# Reshaping a nanobody against ribosome-binding factor A

The target, bacterial ribosome-binding factor A: METTRQNKISRLIQKELSEIFLLQTKAMNGVLVSVSAVRISPDMSIARVYLSVFPSEKSQEIVKNINDNMKSIRFELGTRVRHQLRIIPELKFFVDDSLDYVERIDELLKK

The starting nanobody, numbered sequentially rather than by an antibody scheme: EVQLVESGGGVVQPGGSLRLSCAASGFTLVVYVMYWYRQAAGIERELIASINIILPNSYVDSVKGRFTISRDNSENTMYLQMNSLRAEDTGLYYCARPPEGARVILPNGDGGMGYWGQGTLVTVSS

Here is the predicted structure of the unmutated complex.
Amino acid sequence: METTRQNKISRLIQKELSEIFLLQTKAMNGVLVSVSAVRISPDMSIARVYLSVFPSEKSQEIVKNINDNMKSIRFELGTRVRHQLRIIPELKFFVDDSLDYVERIDELLKK
Amino acid sequence: EVQLVESGGGVVQPGGSLRLSCAASGFTLVVYVMYWYRQAAGIERELIASINIILPNSYVDSVKGRFTISRDNSENTMYLQMNSLRAEDTGLYYCARPPEGARVILPNGDGGMGYWGQGTLVTVSS
Repeated sequence: METTRQNKISRLIQKELSEIFLLQTKAMNGVLVSVSAVRISPDMSIARVYLSVFPSEKSQEIVKNINDNMKSIRFELGTRVRHQLRIIPELKFFVDDSLDYVERIDELLKK
Repeated sequence: EVQLVESGGGVVQPGGSLRLSCAASGFTLVVYVMYWYRQAAGIERELIASINIILPNSYVDSVKGRFTISRDNSENTMYLQMNSLRAEDTGLYYCARPPEGARVILPNGDGGMGYWGQGTLVTVSS
């Protein structure tokens, strides 16, 4: 269970990462990346970042490329939040496929 | 003030290498999709490479495998490593950043870019 402080930090990271991704995707055609959730480890050493990606068929490739750029993204995140956080967690990015999963379960149950 | 300053151009023989630099000021370079263009005499500017944090770096076919785009966030500088240079690579090389409201970047001409450097001249001659 996350503490109130972990929840505040998760929301801050989610907000700032969403803004960073928006600035990139504005210059792109047909690509959207949104931050669905951020889960921070209890010691705040790592933040797991779940991404919704459009188009969904490119989600694994795009999330891999985002992970390949983790250090650059963490650098920019640090610049934005350095007055609020003393330690910037390492970031790990994951595909959020919860909508596809829910639709899959619904299809199986209808049969 | 947003400024982009290219450097590293020069005269080189075919097969040679050059590394171009694009020093950015007035904005954080990693936040934006960044581009390299080149322009030969009498021809429109050609988009040759781009770098971002979401998609793989992209290159026009004529430079794939020979040119590498990169950046150093601590120096707020973008680079273009050019290897195996050919006579057709001769031209003025520009770095560019989209304007704040850009939605689509055109591949040739002015491309709708808001900010350009002055260019650095690359001459490949035997």

All structures and effects of sequence changes described here were predicted by computation, not measured.

## CDR1 and CDR2 against the target's helices

The first step put arginine in place of Val30, a CDR1 residue that lay against the target's Ser72 and Glu76 and hydrogen-bonded to Gln24 through its backbone. Calculations indicated that this strongly disfavored complex formation, and valine stayed. The variant could not be placed reliably on the target, perhaps because a long, charged side chain did not fit where a compact, nonpolar one had.

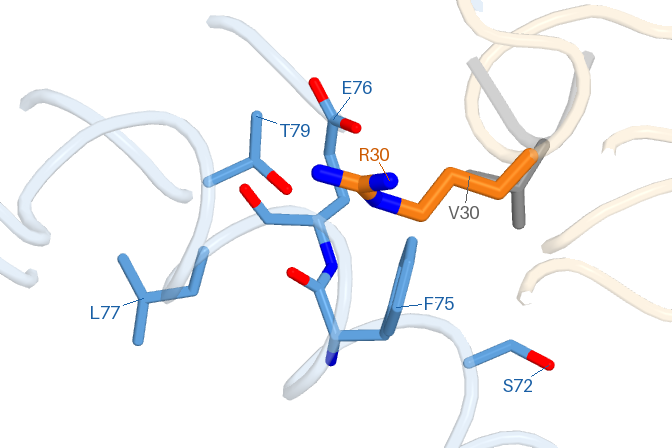
Arginine (orange) in place of Val30 (gray), laid onto the earlier design's pose, with target residues including Ser72, Phe75 and Glu76 in blue. Dashes in these pictures mark polar contacts in a single prediction; some don't hold up in repeat predictions, and the text doesn't count them.

Next came leucine in place of Ile53 in CDR2, which touched the target's Phe21, Gln24, Asn69 and Ile73 and made a backbone hydrogen bond to Gln24. When leucine was introduced, the predicted complex was tighter, and this variant became the parent sequence, the basis for further replacements. Leu53 gave up Phe21, kept the other contacts and added a backbone hydrogen bond to Asn69. Moving the side chain's branch one carbon outward may have let the loop settle more comfortably.

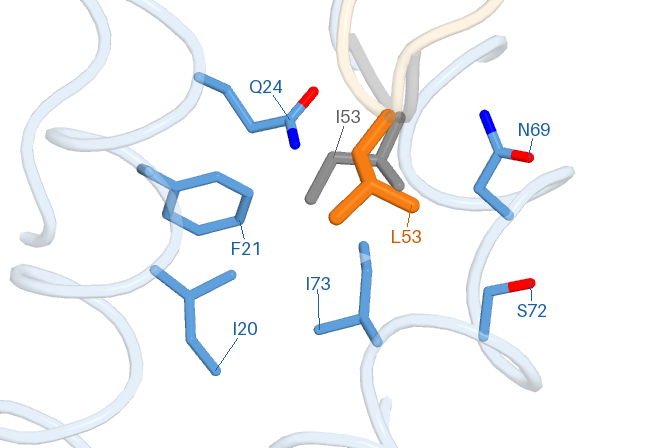
Leucine in place of Ile53, among the target's Phe21, Gln24, Asn69 and Ile73.

Glutamine in place of Leu53 then altered the side chain resting on the target's Gln24, Asn69 and Ile73. This mutant's modelled binding was greatly diminished, so leucine remained. No dependable arrangement of the complex emerged; burying a polar amide beside Ile73 was probably costly.

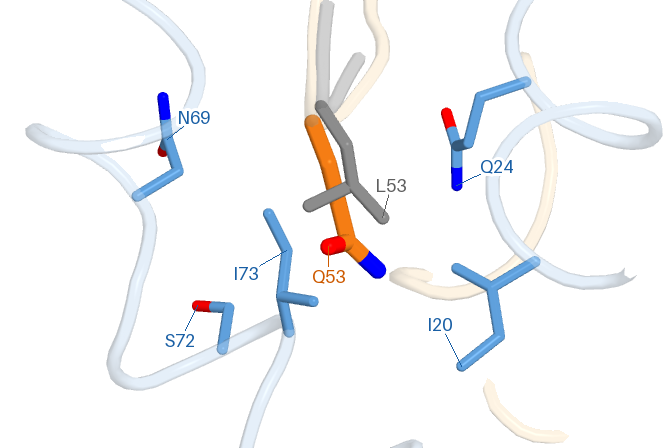
Glutamine in place of Leu53, near the target's Gln24, Asn69 and Ile73.

In CDR1, serine was tried in place of Thr28, which leaned on the target's Glu76. With serine present, predicted binding was stronger than for the parent sequence, and the replacement was carried forward. Ser28 hydrogen-bonded to Glu76. Threonine also has a hydroxyl, however, so the benefit may have come from removing its methyl group from beside the charged glutamate.

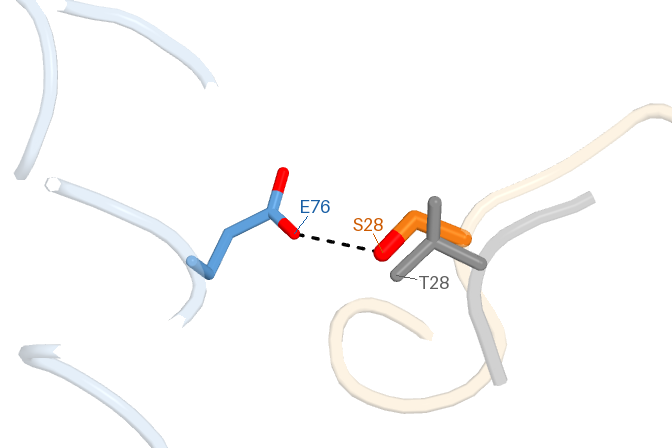
Serine in place of Thr28, beside the target's Glu76.

Glycine in place of Leu55 removed a CDR2 side chain that touched the target's Met28 and Ile62. This nanobody was predicted to bind far more loosely and was set aside. Gly55 only grazed the target's Asn65, while the binder's Ile54 lost contact with target Val33, and its Pro56 with target Asn65. Leucine probably both covered a hydrophobic patch and steadied the neighboring stretch of loop.

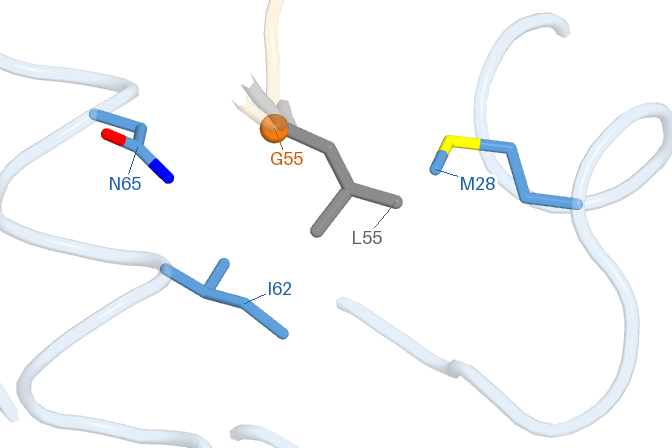
Glycine in place of Leu55, with the target's Met28, Ile62 and Asn65.

## The CDR3 edge and the surface around target Glu76

In CDR3, isoleucine went in place of Arg103, which only brushed the target's Lys26. Calculations indicated that this was essentially neutral toward complex formation, and arginine was retained. Ile103 made marginal contact with the target's Lys26 and Ala27, apparently too little for a hydrophobic side chain to help.

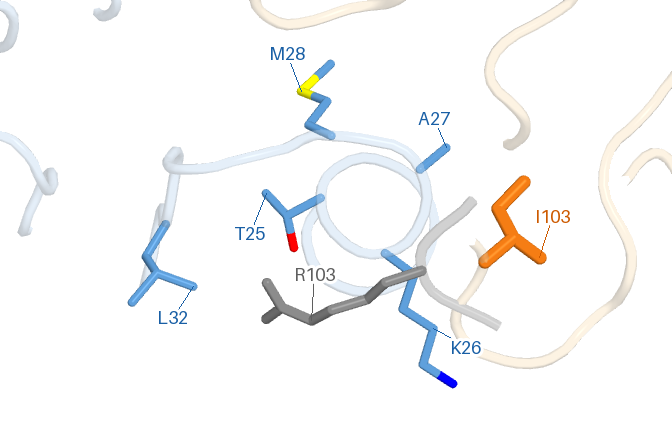
Isoleucine in place of Arg103, near the target's Lys26 and Ala27.

The following step put tyrosine in place of Val30, against the target's Ser72 and Glu76. When it was introduced, the modelled complex was much weaker, and the parent sequence stood. Tyr30 kept the backbone bond to Gln24 and the Glu76 contact but exchanged Ser72 for Phe75. The binder's Ile54 and Leu55 gained backbone hydrogen bonds to target Asn65, while its Pro56 lost Asn65 and its Asn73 lost Phe75. The bulky ring seemed to have shifted the nanobody at a cost the new bonds did not repay.

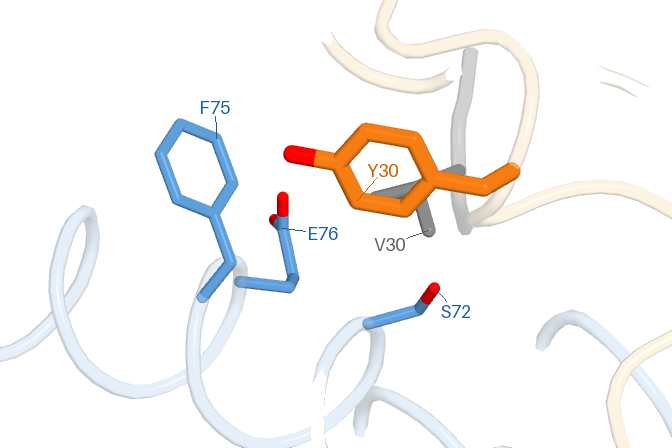
Tyrosine in place of Val30, with the target's Ser72, Phe75 and Glu76.

Serine in place of Arg103 revisited the glancing contact with the target's Lys26. The mutant's predicted binding was largely preserved, and the parent sequence was unchanged. Ser103 likewise just reached Lys26. Similar results for charged, hydrophobic and small polar residues suggested that this position contributed little.

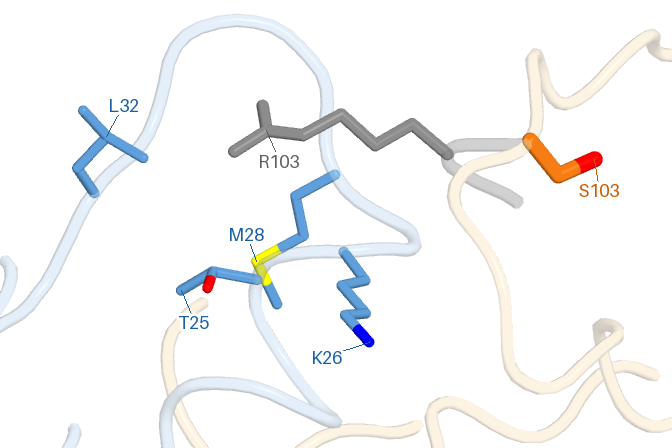
Serine in place of Arg103, near the target's Thr25 and Lys26.

Leucine was then tried in place of Val30, again facing the target's Ser72 and Glu76. With leucine there, computed binding was weaker than for the parent sequence, so valine stayed. Leu30 touched the same residues and kept the backbone bond to Gln24, so the contacts did not explain the loss. Its extra length may have strained a close fit.

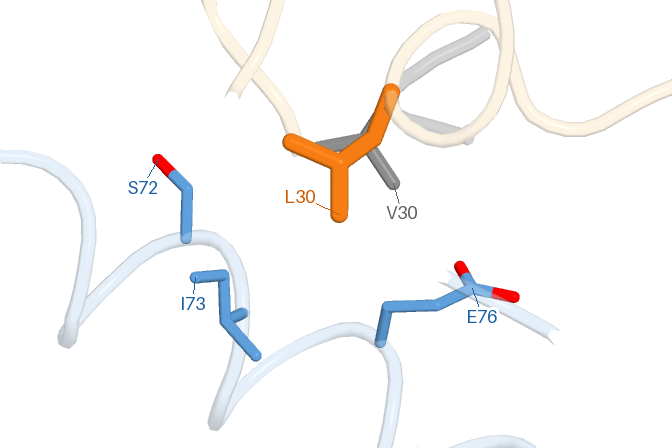
Leucine in place of Val30, beside the target's Ser72, Ile73 and Glu76.

## Across the site, from target Met28 to Ser72

Aspartate in place of Asn52 brought a negative charge to a CDR2 position resting on the target's Met28. This binder was expected to hold the target more loosely and was not kept. Asp52 still touched Met28, although the binder's Tyr32 lost contact with target Leu23. A carboxylate is harder to strip of water than a neutral amide, which plausibly mattered beside methionine.

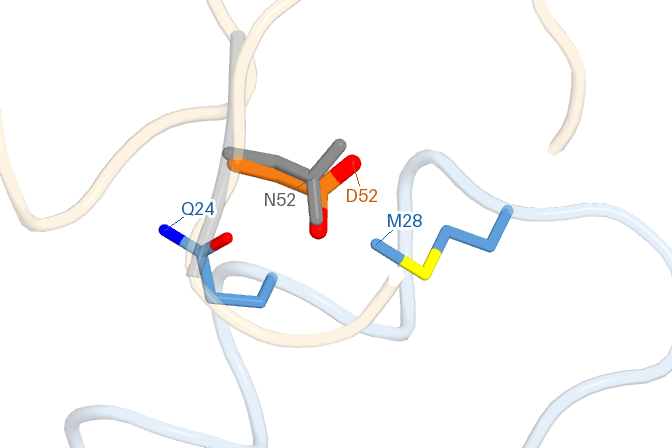
Aspartate in place of Asn52, with the target's Gln24 and Met28.

Serine in place of Val30 set a small polar group where valine had met the target's Ser72 and Glu76. Calculations indicated that it strongly disfavored complex formation, and it was discarded. Ser30 hydrogen-bonded to Glu76 but lost valine's packing and the backbone bond to Gln24. Together with arginine, tyrosine and leucine, it suggested that this position needed both compactness and nonpolar surface.

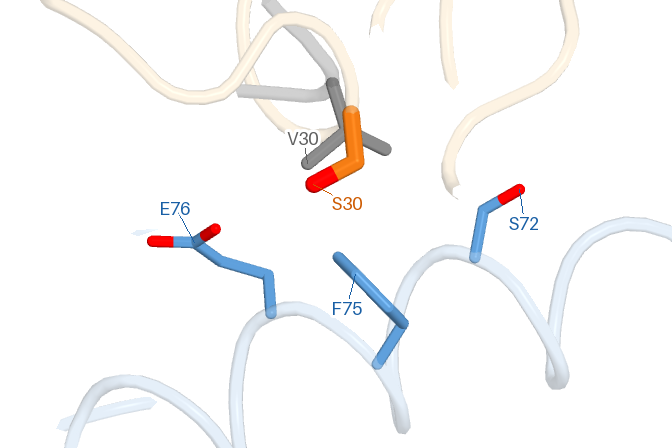
Serine in place of Val30, near the target's Ser72, Phe75 and Glu76.

Threonine was tried in place of Ile105, a CDR3 residue that skimmed the target's Ala27. When it was introduced, the predicted complex was hardly different, and isoleucine remained. Thr105 touched Ala27 just as lightly, so its added polarity probably had little to disturb.

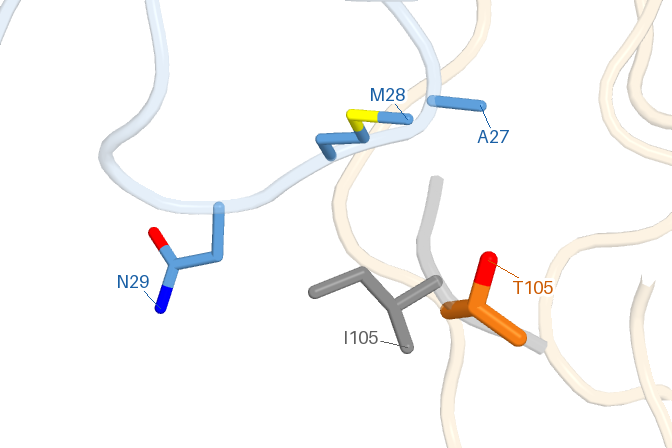
Threonine in place of Ile105, near the target's Ala27, Met28 and Asn29.

## The patch around target Phe21

Leucine went in place of Ile54, which nestled among the target's Phe21, Gln24, Met28, Val33 and Ile66. The mutant's computed binding was diminished, and isoleucine was kept. Leu54 retained all those partners and added a backbone hydrogen bond to Asn65. The binder's Val31 also reached target Ile20, its Arg71 bonded to Asn69, and its Asn73 packed against Ser72. These gains did not explain the decline; isoleucine's shape may simply have matched the pocket better.

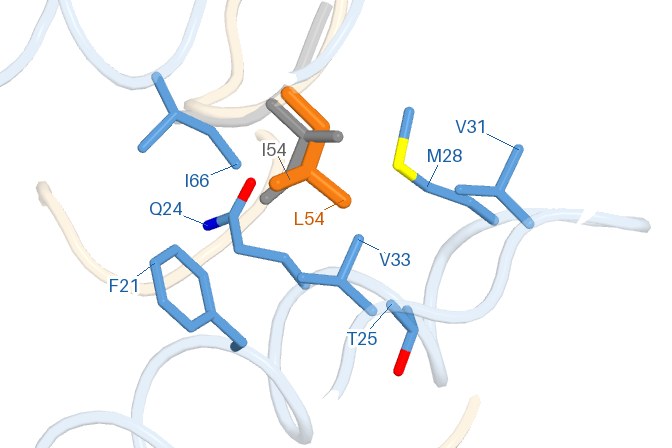
Leucine in place of Ile54, among the target's Phe21, Met28, Val33 and Ile66.

Glutamine in place of Leu53, the residue against the target's Gln24, Asn69 and Ile73, came up again, now in a binder carrying Ser28. With glutamine present, predicted binding was far weaker than for the parent sequence, which was retained. Once more no reliable placement was found, consistent with a need for a nonpolar side chain here.

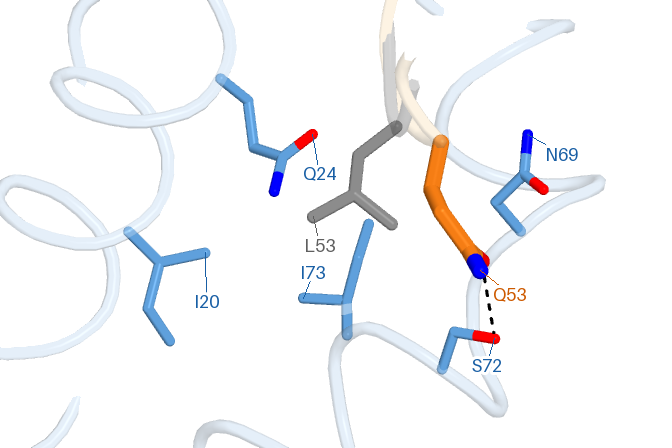
Glutamine in place of Leu53, with the target's Ile20, Gln24, Asn69 and Ile73.

Phenylalanine in place of Leu53 then presented an aromatic ring to the same target residues. This nanobody was predicted to bind much more loosely, and leucine stayed. Phe53 additionally reached the target's Ile20 and Phe21 but lost the backbone bond to Asn69. The binder's Ile54 gained target Thr25 and Ile62, its Asn73 packed against Ser72, and its Tyr32 lost Leu23. The ring was probably too large for the loop to seat well, despite touching more of the target.

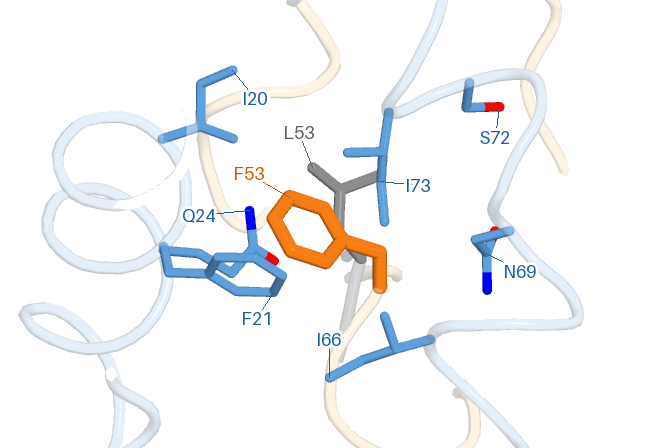
Phenylalanine in place of Leu53, among the target's Ile20, Phe21, Asn69 and Ile73.

## CDR1 between target Leu23 and Glu76

Glycine in place of Ser28 removed the side chain at the position that hydrogen-bonded to the target's Glu76. Calculations indicated that this was roughly neutral toward complex formation, and serine was retained. Gly28 made no consistent contact, and the binder's Tyr32 lost target Leu23. Neither interaction therefore seemed essential, and serine's earlier advantage more likely lay in being smaller than threonine.

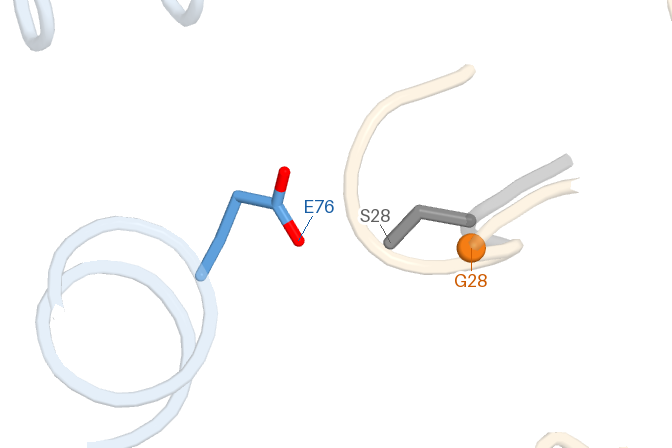
Glycine in place of Ser28, beside the target's Glu76.

Alanine was tried in place of the binder's Val31, which touched the target's Leu23 and Glu76 and made a backbone hydrogen bond to Gln24. When alanine was introduced, the modelled complex was tighter, and the replacement was kept. Ala31 released Leu23 but held the other contacts, while the binder's Leu53 gained packing against target Ser72 and its framework Arg71 hydrogen-bonded to that serine. The smaller side chain may have let the nanobody sit closer to the helix bearing Ser72.

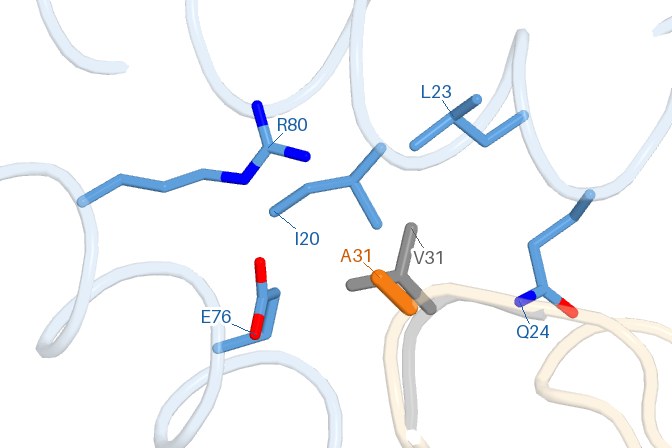
Alanine in place of Val31, near the target's Leu23, Gln24 and Glu76.

## The whole interface

The best design combined Ser28, Ala31 and Leu53. Its interface was modelled with confidence, and it was predicted to bind far better than the starting nanobody.

Its sequence: EVQLVESGGGVVQPGGSLRLSCAASGFSLVAYVMYWYRQAAGIERELIASINLILPNSYVDSVKGRFTISRDNSENTMYLQMNSLRAEDTGLYYCARPPEGARVILPNGDGGMGYWGQGTLVTVSS

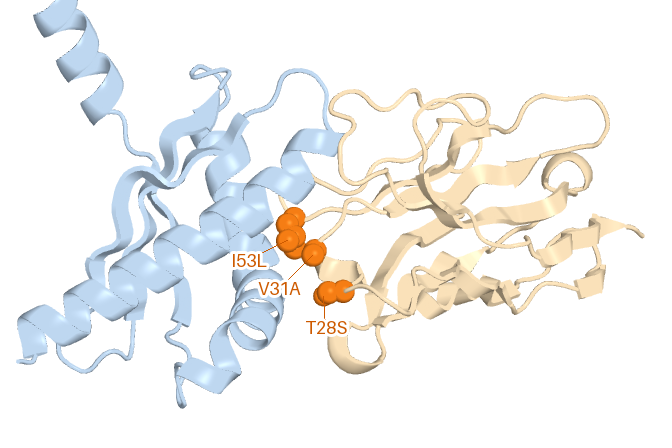
The final complex, with the target in pale blue, the binder in pale orange and the side chains that differ from the start as orange spheres.

The predictions favored a binder built around a nonpolar, nonaromatic run in CDR2: leucine at 53 against the target's Gln24, Asn69 and Ile73, isoleucine at 54 in the pocket lined by Phe21, Met28, Val33 and Ile66, and leucine at 55 over Met28 and Ile62. Beside them, neutral asparagine was preferred to aspartate at 52. In CDR1 they favored small side chains near target Glu76: valine at 30, alanine at 31, and serine or glycine at 28. Backbone hydrogen bonds to the target's Gln24 and Asn69, and framework bonds to its Ser72, accompanied this fit, while the replacements tried at CDR3 positions 103 and 105 made little difference.

The predictions argued against extra bulk or polarity at binder positions 30 and 53, altered branching at 54, and removal of the side chain at 55. A closely matched shape appeared to matter more than additional contacts.